Student: The target is the tetratricopeptide repeat protein 21B-like from Xenia sp. Carnegie-2017, possibly just one domain of it.

Target sequence: MASTDTLILGSINYYCRARFYTHLQNVCLQGLQKHGGDPVLTFWKAFGILMEDRVSEAIREFESIQESEEVVLCCLMALIYAHKRHN

Starting minibinder: MSEEEEEEEEEDRYVRLLAEYNDEAEKRLRKLIEANKHGKPSEKDKREMFNLINFMIAVKDAIEN

This is the structural model for those sequences.
Amino acid sequence: MASTDTLILGSINYYCRARFYTHLQNVCLQGLQKHGGDPVLTFWKAFGILMEDRVSEAIREFESIQESEEVVLCCLMALIYAHKRHN
Amino acid sequence: MSEEEEEEEEEDRYVRLLAEYNDEAEKRLRKLIEANKHGKPSEKDKREMFNLINFMIAVKDAIEN
Repeated sequence: MASTDTLILGSINYYCRARFYTHLQNVCLQGLQKHGGDPVLTFWKAFGILMEDRVSEAIREFESIQESEEVVLCCLMALIYAHKRHN
Repeated sequence: MSEEEEEEEEEDRYVRLLAEYNDEAEKRLRKLIEANKHGKPSEKDKREMFNLINFMIAVKDAIEN
């Protein structure tokens, strides 16, 4: 049985490649309803928020998950990029 | 023109930091691949590899555009 996480991760990859950042956020929110607190889903939601220029909101989201080993390095890079974009 | 020079120096600092962490991300990805080349990766490793790969591509696309 294919896991719901597998389908969601595939959608994340597709929406990132297609630059469909609103869809990216929505699919991550759907996943978070089933897997609340998932750092990977939160990360990609925050990335979609960032790419829609909601920079302060994205920073808060990245900071909420930055201690998770699965995303820590990506969060550091995303925060640097967000601060560059904000300035 | 102190204001313009300060903005360029700050931009250069962010670009250098991103390049340094991108190198660290590539090193981390290579370590994960090597550690898992002969076996099934743990769920933690799979998720970290997913994030590293997709984020490096997404950042490259964003920076180049």

Tutor: All the structures and binding outcomes we discuss come from computation, not measurement.

Student: The first trial makes three changes to the binder: A25E, N51L and N54W. What happens?

Tutor: Predicted affinity falls sharply. In the starting design, Ala25 on the first helix touches the target's Leu73. On the second helix, Asn51 and Asn54 both meet the target's Trp44, Asn51 through a hydrogen bond. The variant cannot be placed reliably on the target. Added bulk or a charge beside leucine might be responsible, but the changes can't be separated. The starting design remains the current lead.

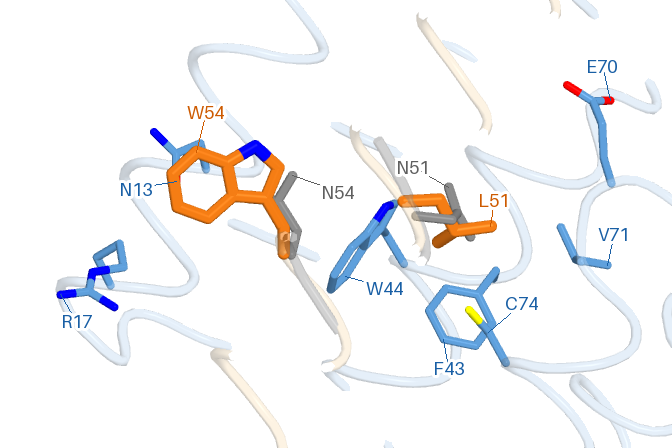
N51L and N54W near the target's Asn13, Arg17, Phe43 and Trp44, with old side chains gray, new ones orange and target residues blue. Only one of the repeated predictions is pictured each time, with dashes for its possible hydrogen bonds; the text goes by what most predictions agree on, which may be fewer bonds.

Student: What about E10D, Y14W and F55Y?

Tutor: The predicted effect is negative, so they are dropped. Binder positions 10 and 14 lose their hydrogen bonds to the target's Asn87. The binder's Phe55 sat among the target's Phe43, Trp44, Phe47, Cys74, Met77 and Ala78. Tyrosine there hydrogen-bonds to the Ala78 backbone but loses packing against Trp44 and Phe47. A hydroxyl may suit this greasy pocket poorly, though the other changes could contribute.

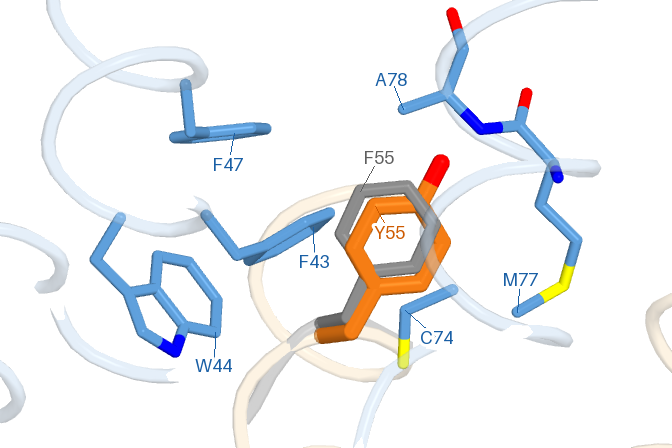
F55Y among the target's Phe43, Trp44, Phe47, Cys74, Met77 and Ala78.

Student: And L18I with F55M?

Tutor: Predicted binding is essentially unchanged, and the current lead stays. Ile18 keeps the target's Ile80 and Tyr81 but loses Met77. Flexible, nonpolar Met55 reaches the same target residues as phenylalanine, suggesting that the pocket doesn't require an aromatic ring.

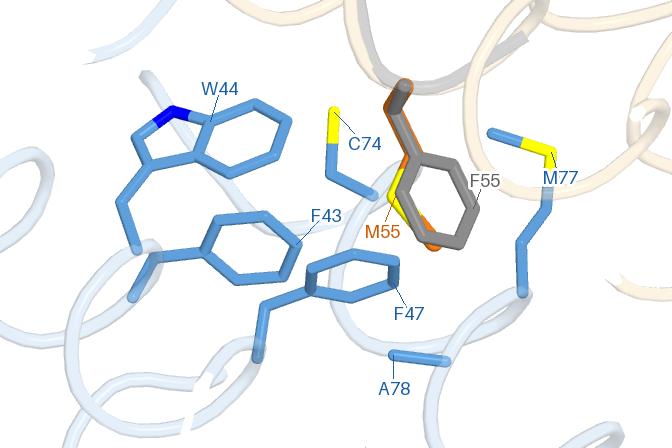
F55M with the target's Phe43, Trp44, Phe47 and Met77.

Student: What does E10K do?

Tutor: The modelled interaction is about as strong as before. Glu10 hydrogen-bonded to the target's Asn87, whereas lysine only grazes it, so that bond seems dispensable. The change isn't kept.

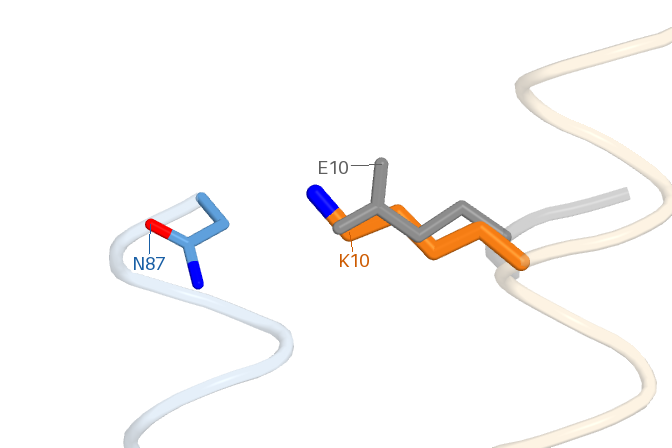
E10K beside the target's Asn87.

Student: How do R47H and E48Q fare together?

Tutor: Predicted binding is greatly reduced, and both are discarded. The binder's Arg47 formed salt bridges with the target's Asp38 and Glu70, while Glu48 lay against Glu70. The variant has no dependable bound structure to inspect. Losing a positive charge near acidic residues is one possible cause, but this pair doesn't establish that arginine is needed.

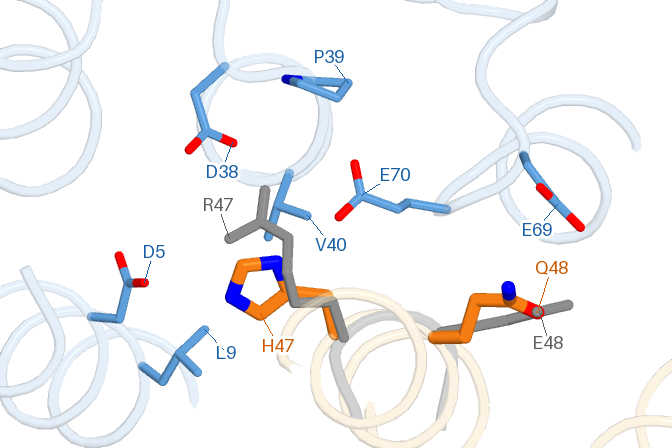
R47H and E48Q near the target's Asp38, Val40, Glu69 and Glu70.

Student: What about I63L, near the binder's C-terminus?

Tutor: The predicted effect is neutral. Isoleucine had no consistent contact here, and leucine merely brushes the target's Tyr81. The starting design is still the current lead.

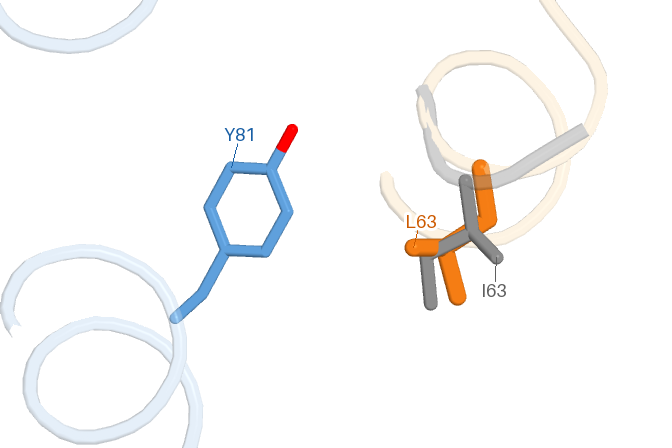
I63L near the target's Tyr81.

Student: What happens with E43R?

Tutor: Predicted affinity rises. Glu43, on the binder's second helix, had no stable partner, but arginine forms a salt bridge with the target's Asp5. The binder's Arg47 now pairs with Asp5 too. Replacing a negative charge with a positive one probably suits this acidic patch. This becomes the current lead.

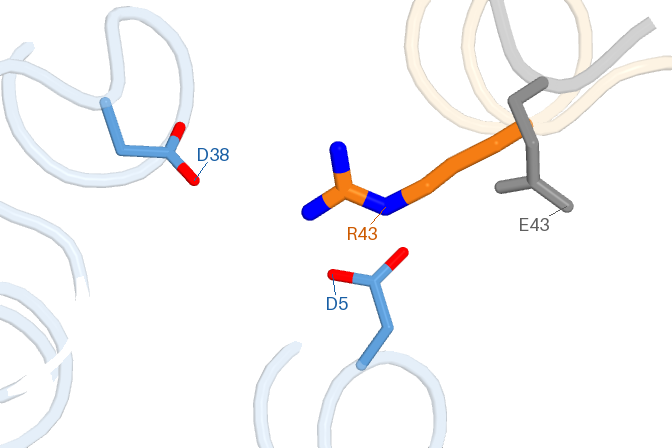
E43R with the target's Asp5 and Asp38.

Student: And N22R, on the first helix?

Tutor: The modelled interaction gets stronger, so Arg22 joins Arg43 in the current lead. Asparagine rested against the target's Met77, while arginine only skims Met77 and Tyr81. Those contacts don't explain the gain.

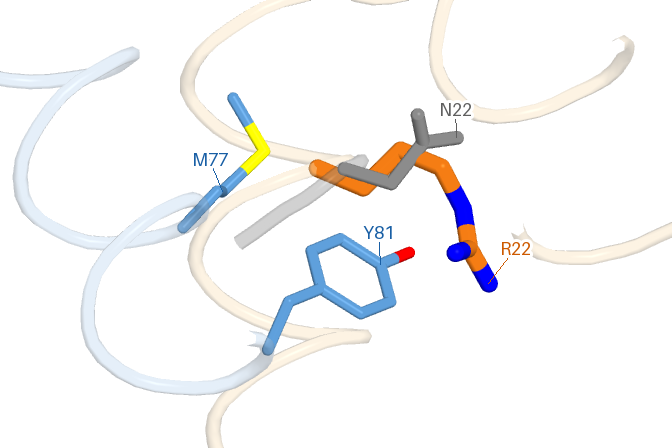
N22R near the target's Met77 and Tyr81.

Student: What comes of Y14L with N54I?

Tutor: Predicted binding is reduced, and neither is kept. Leu14 touches the target's Ile80 and Lys84, as tyrosine did. Ile54 packs against the target's Asn13 and Trp44, but cannot make asparagine's hydrogen bond to Arg17. The binder's Ile57 also loses Arg17, and its Asp61 loses a backbone hydrogen bond to Arg19. Position 54 may prefer a polar residue, though its effect isn't isolated.

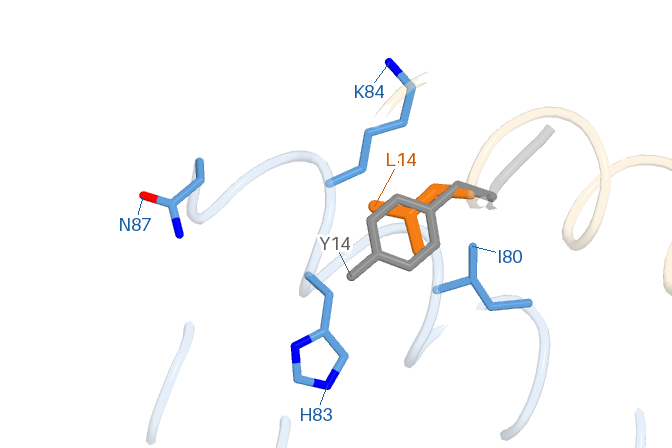
Y14L with the target's Ile80, His83, Lys84 and Asn87.

Student: What does E64D do?

Tutor: Predicted affinity falls. The binder's Glu64 both leaned on the target's Tyr81 and hydrogen-bonded to it. Aspartate has the same charge but is a carbon shorter and holds no lasting contact, so reach seems to matter. Glu64 stays.

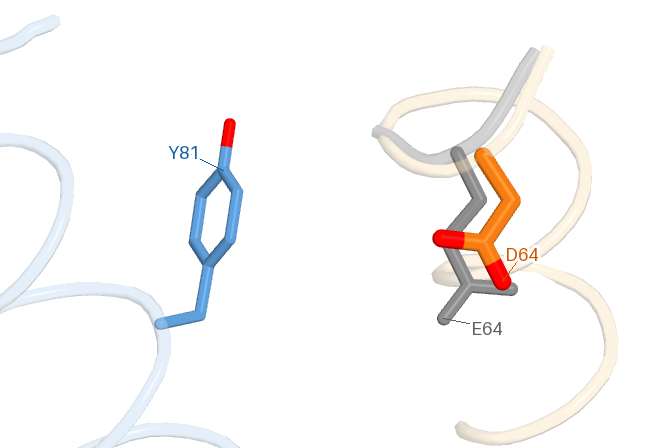
E64D beside the target's Tyr81.

Student: And A62L?

Tutor: The predicted effect is negative, so alanine stays. It lay lightly against the target's Arg19, Tyr21 and Met51. Leucine packs against Met51 and Tyr81, but the binder's Asp61 loses its backbone bond to Arg19, and Ile63 loses the contact it has by now made with Tyr81. The larger side chain probably displaces its neighbors, costing more than it adds.

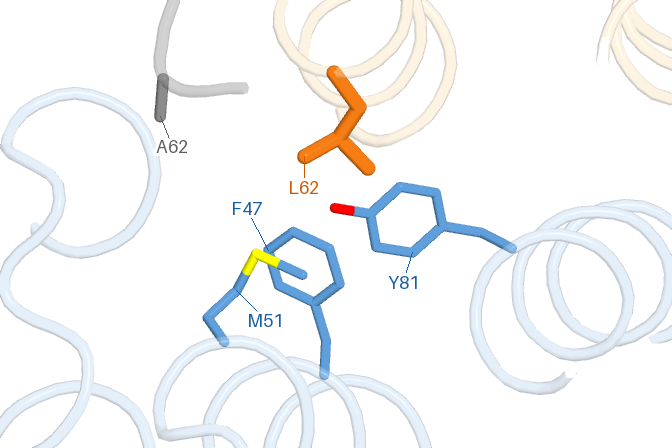
A62L with the target's Phe47, Met51 and Tyr81, the old binder laid onto the new pose.

Student: How does K46E turn out?

Tutor: Predicted binding is much the same. Lys46 was only just in reach of the target's Asp5 and Thr6, and glutamate makes no regular contact. The binder's Asn51 also loses a hydrogen bond to the target's Glu70 backbone. Charge apparently matters less at this marginal position than at 43. The current lead keeps lysine.

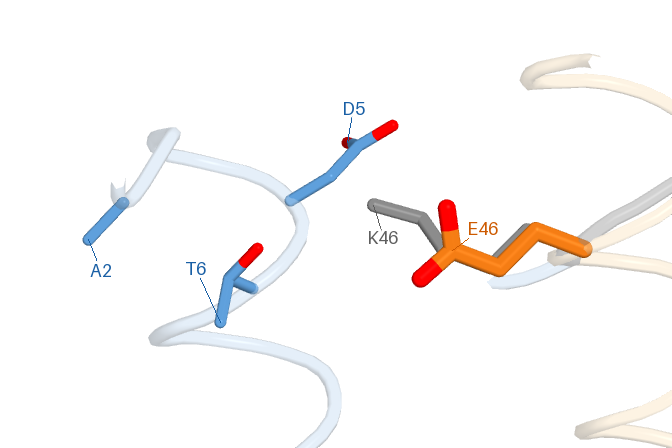
K46E near the target's Ala2, Asp5 and Thr6.

Student: What about F50Y?

Tutor: The modelled interaction gets weaker. The binder's Phe50 nestled against the target's Leu9, Ile12, Asn13 and Trp44. Tyrosine gains hydrogen bonds to the backbone of Leu9 and Asn13 but gives up Ile12 and Trp44, and the binder's Asn51 and Asn54 lose contacts too. Accommodating the hydroxyl seems to pull the ring off its hydrophobic partners. Phe50 stays.

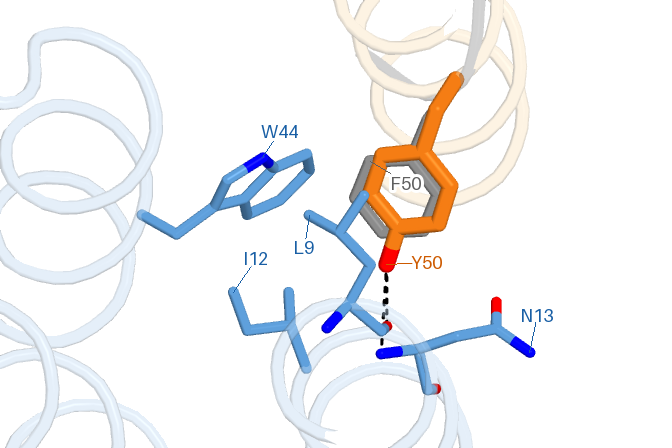
F50Y with the target's Leu9, Ile12, Asn13 and Trp44.

Student: And N51S together with F55I?

Tutor: Predicted affinity holds roughly level, and the pair isn't adopted. Ser51 keeps the hydrogen bond to the target's Trp44 while losing Val40 and Glu70. Ile55 retains the target's Phe43, Phe47, Cys74 and Met77 but misses Trp44, Ala78 and Tyr81. New contacts from the binder's first helix to Lys84 and Met77 may compensate. Again the pocket accepts a nonpolar substitute.

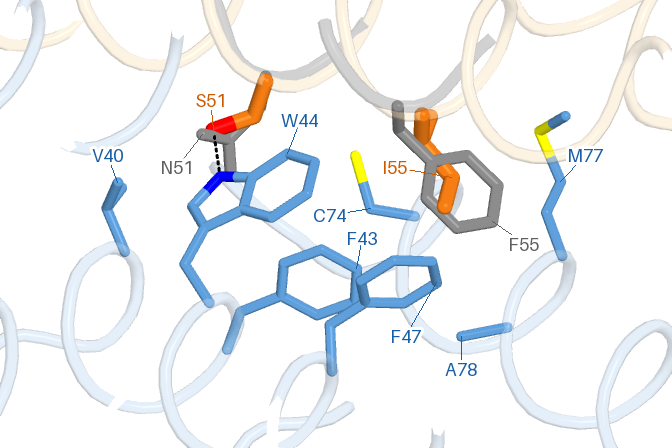
F55I and N51S with the target's Val40, Phe43, Trp44, Phe47 and Cys74.

Student: What does Y21I do?

Tutor: The predicted effect is negligible. The binder's Tyr21 covered the target's Leu76, Met77 and Ile80. Isoleucine loses Ile80 but keeps the others, and nearby Ala25 picks up the target's Leu73. The current lead stands.

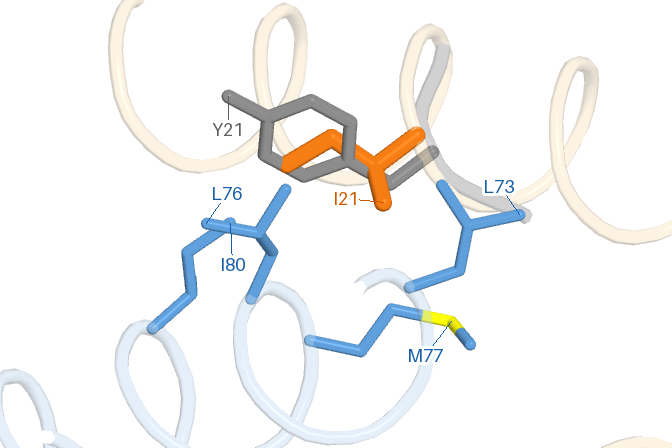
Y21I with the target's Leu73, Leu76, Met77 and Ile80.

Student: And Y21L?

Tutor: Predicted binding is about unchanged here too, so tyrosine stays. Leucine likewise holds the target's Leu76 and Met77 without Ile80, suggesting that hydrophobic cover is enough. Both variants also lose the bond from the binder's Asn54 to the target's Arg17, so that loss alone can't readily explain the decline with Y14L and N54I.

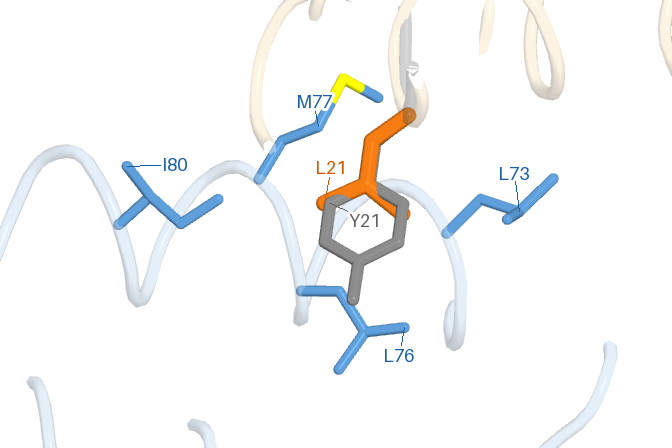
Y21L with the target's Leu73, Leu76, Met77 and Ile80.

Student: What happens with N51T and N54Q?

Tutor: Predicted binding is improved, and both enter the current lead. Thr51 trades asparagine's hydrogen bonds and its contact with the target's Val40 for packing against Phe43, Trp44 and Cys74. Gln54 preserves the bond to the target's Arg17 and the contact with Trp44. Threonine has a methyl group that serine lacks and is smaller than leucine, so it may fit the pocket's edge well, but this trial can't divide the credit.

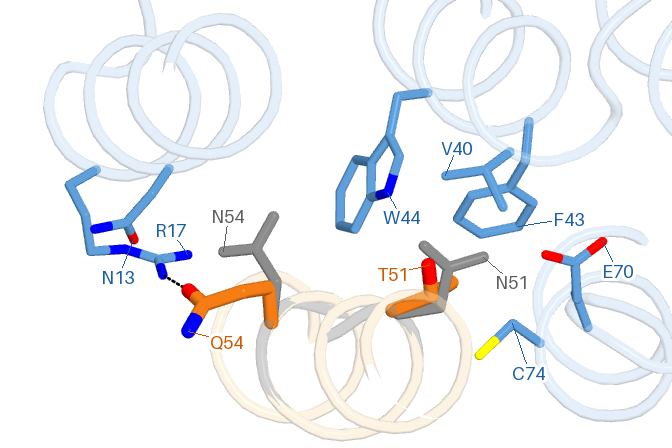
N51T and N54Q with the target's Arg17, Phe43, Trp44 and Cys74.

Student: How about D12E, Y14H and R47G?

Tutor: The predicted effect is positive, and all three pass into the current lead. Binder position 12 has no settled contact either way. His14 keeps the target's Ile80 but loses Lys84. Gly47 gives up the salt bridges to the target's Asp5, Asp38 and Glu70 and scarcely meets Val40. Meanwhile the binder's Arg43 settles against Asp5 and His35, and its Lys46 hydrogen-bonds to Thr6.

Removing a long side chain may let those neighbors approach, though no single change can be credited. Arg47 is evidently dispensable with Arg43 present, which it wasn't when R47H and E48Q were tried.

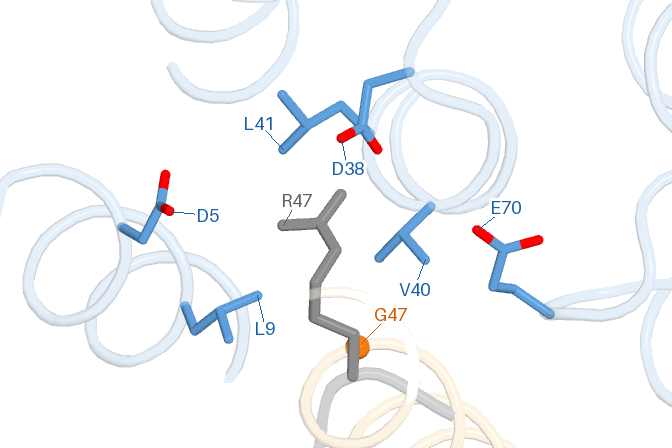
R47G near the target's Asp5, Asp38, Val40 and Glu70.

Student: What does Q54N do?

Tutor: Predicted affinity hardly moves, so glutamine stays. Both residues lie against the target's Trp44, and asparagine adds a hydrogen bond to Asn13. Their similar performance suggests that Thr51 supplied the earlier gain, although the surrounding binder has changed since then.

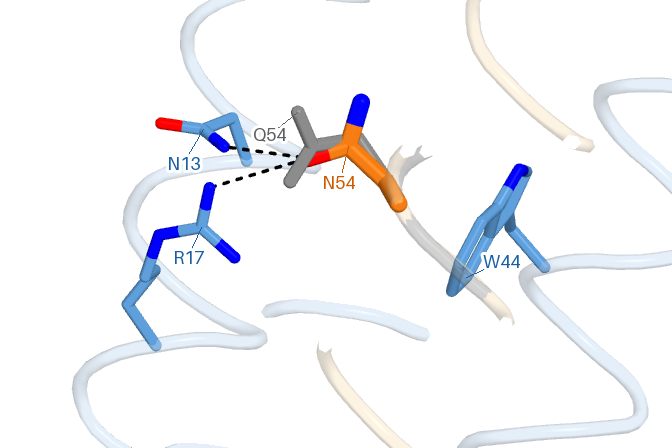
Q54N with the target's Asn13, Arg17 and Trp44.

Student: Which design comes out best overall?

Tutor: The current lead, carrying D12E, Y14H, N22R, E43R, R47G, N51T and N54Q. Its predicted binding is far stronger than the starting design's, and its interface is modelled with confidence.

Final sequence: MSEEEEEEEEEERHVRLLAEYRDEAEKRLRKLIEANKHGKPSRKDKGEMFTLIQFMIAVKDAIEN

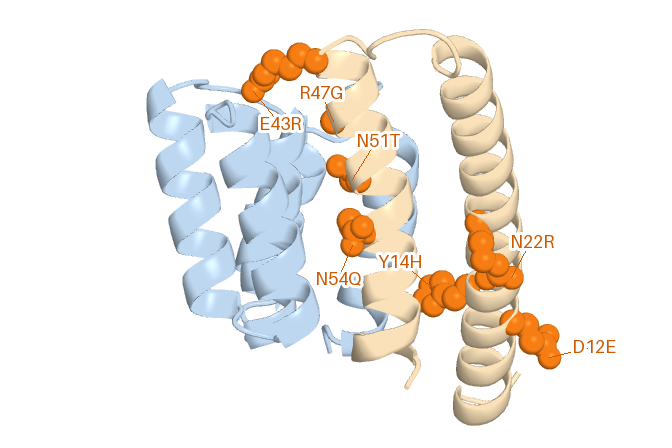
The whole final complex, with the target pale blue, the binder pale orange and side chains that differ from the start as orange spheres.

Student: So what does this target want from a binder?

Tutor: The predictions favor a hydrophobic center around the target's Trp44. Binder position 50 does better with phenylalanine than tyrosine. Position 55 suits a nonpolar side chain in the pocket formed by the target's Phe43, Phe47, Cys74 and Met77, with methionine and isoleucine tolerated alongside other changes. Between them, small threonine suits 51, and either asparagine or glutamine serves at 54. On the first helix, hydrophobic residues at 17, 18 and 21 cover the target's stretch from Leu76 to Tyr81.

At the edges, the predictions favor arginine at binder position 43 facing the target's Asp5 and Asp38, glutamate at 64 long enough to reach Tyr81, and arginine at 22 for reasons that remain unclear. With Arg43 present, position 47 can be as small as glycine.

They argue against a hydroxyl on the ring at 50 and possibly 55, bulk at 62 and a shorter acid at 64. Large hydrophobic residues at 51 and 54, and R47H with E48Q, also deserve caution, though they were tried only in combinations. Here a new hydrogen bond or extra packing can come with lower predicted affinity when neighboring contacts are lost.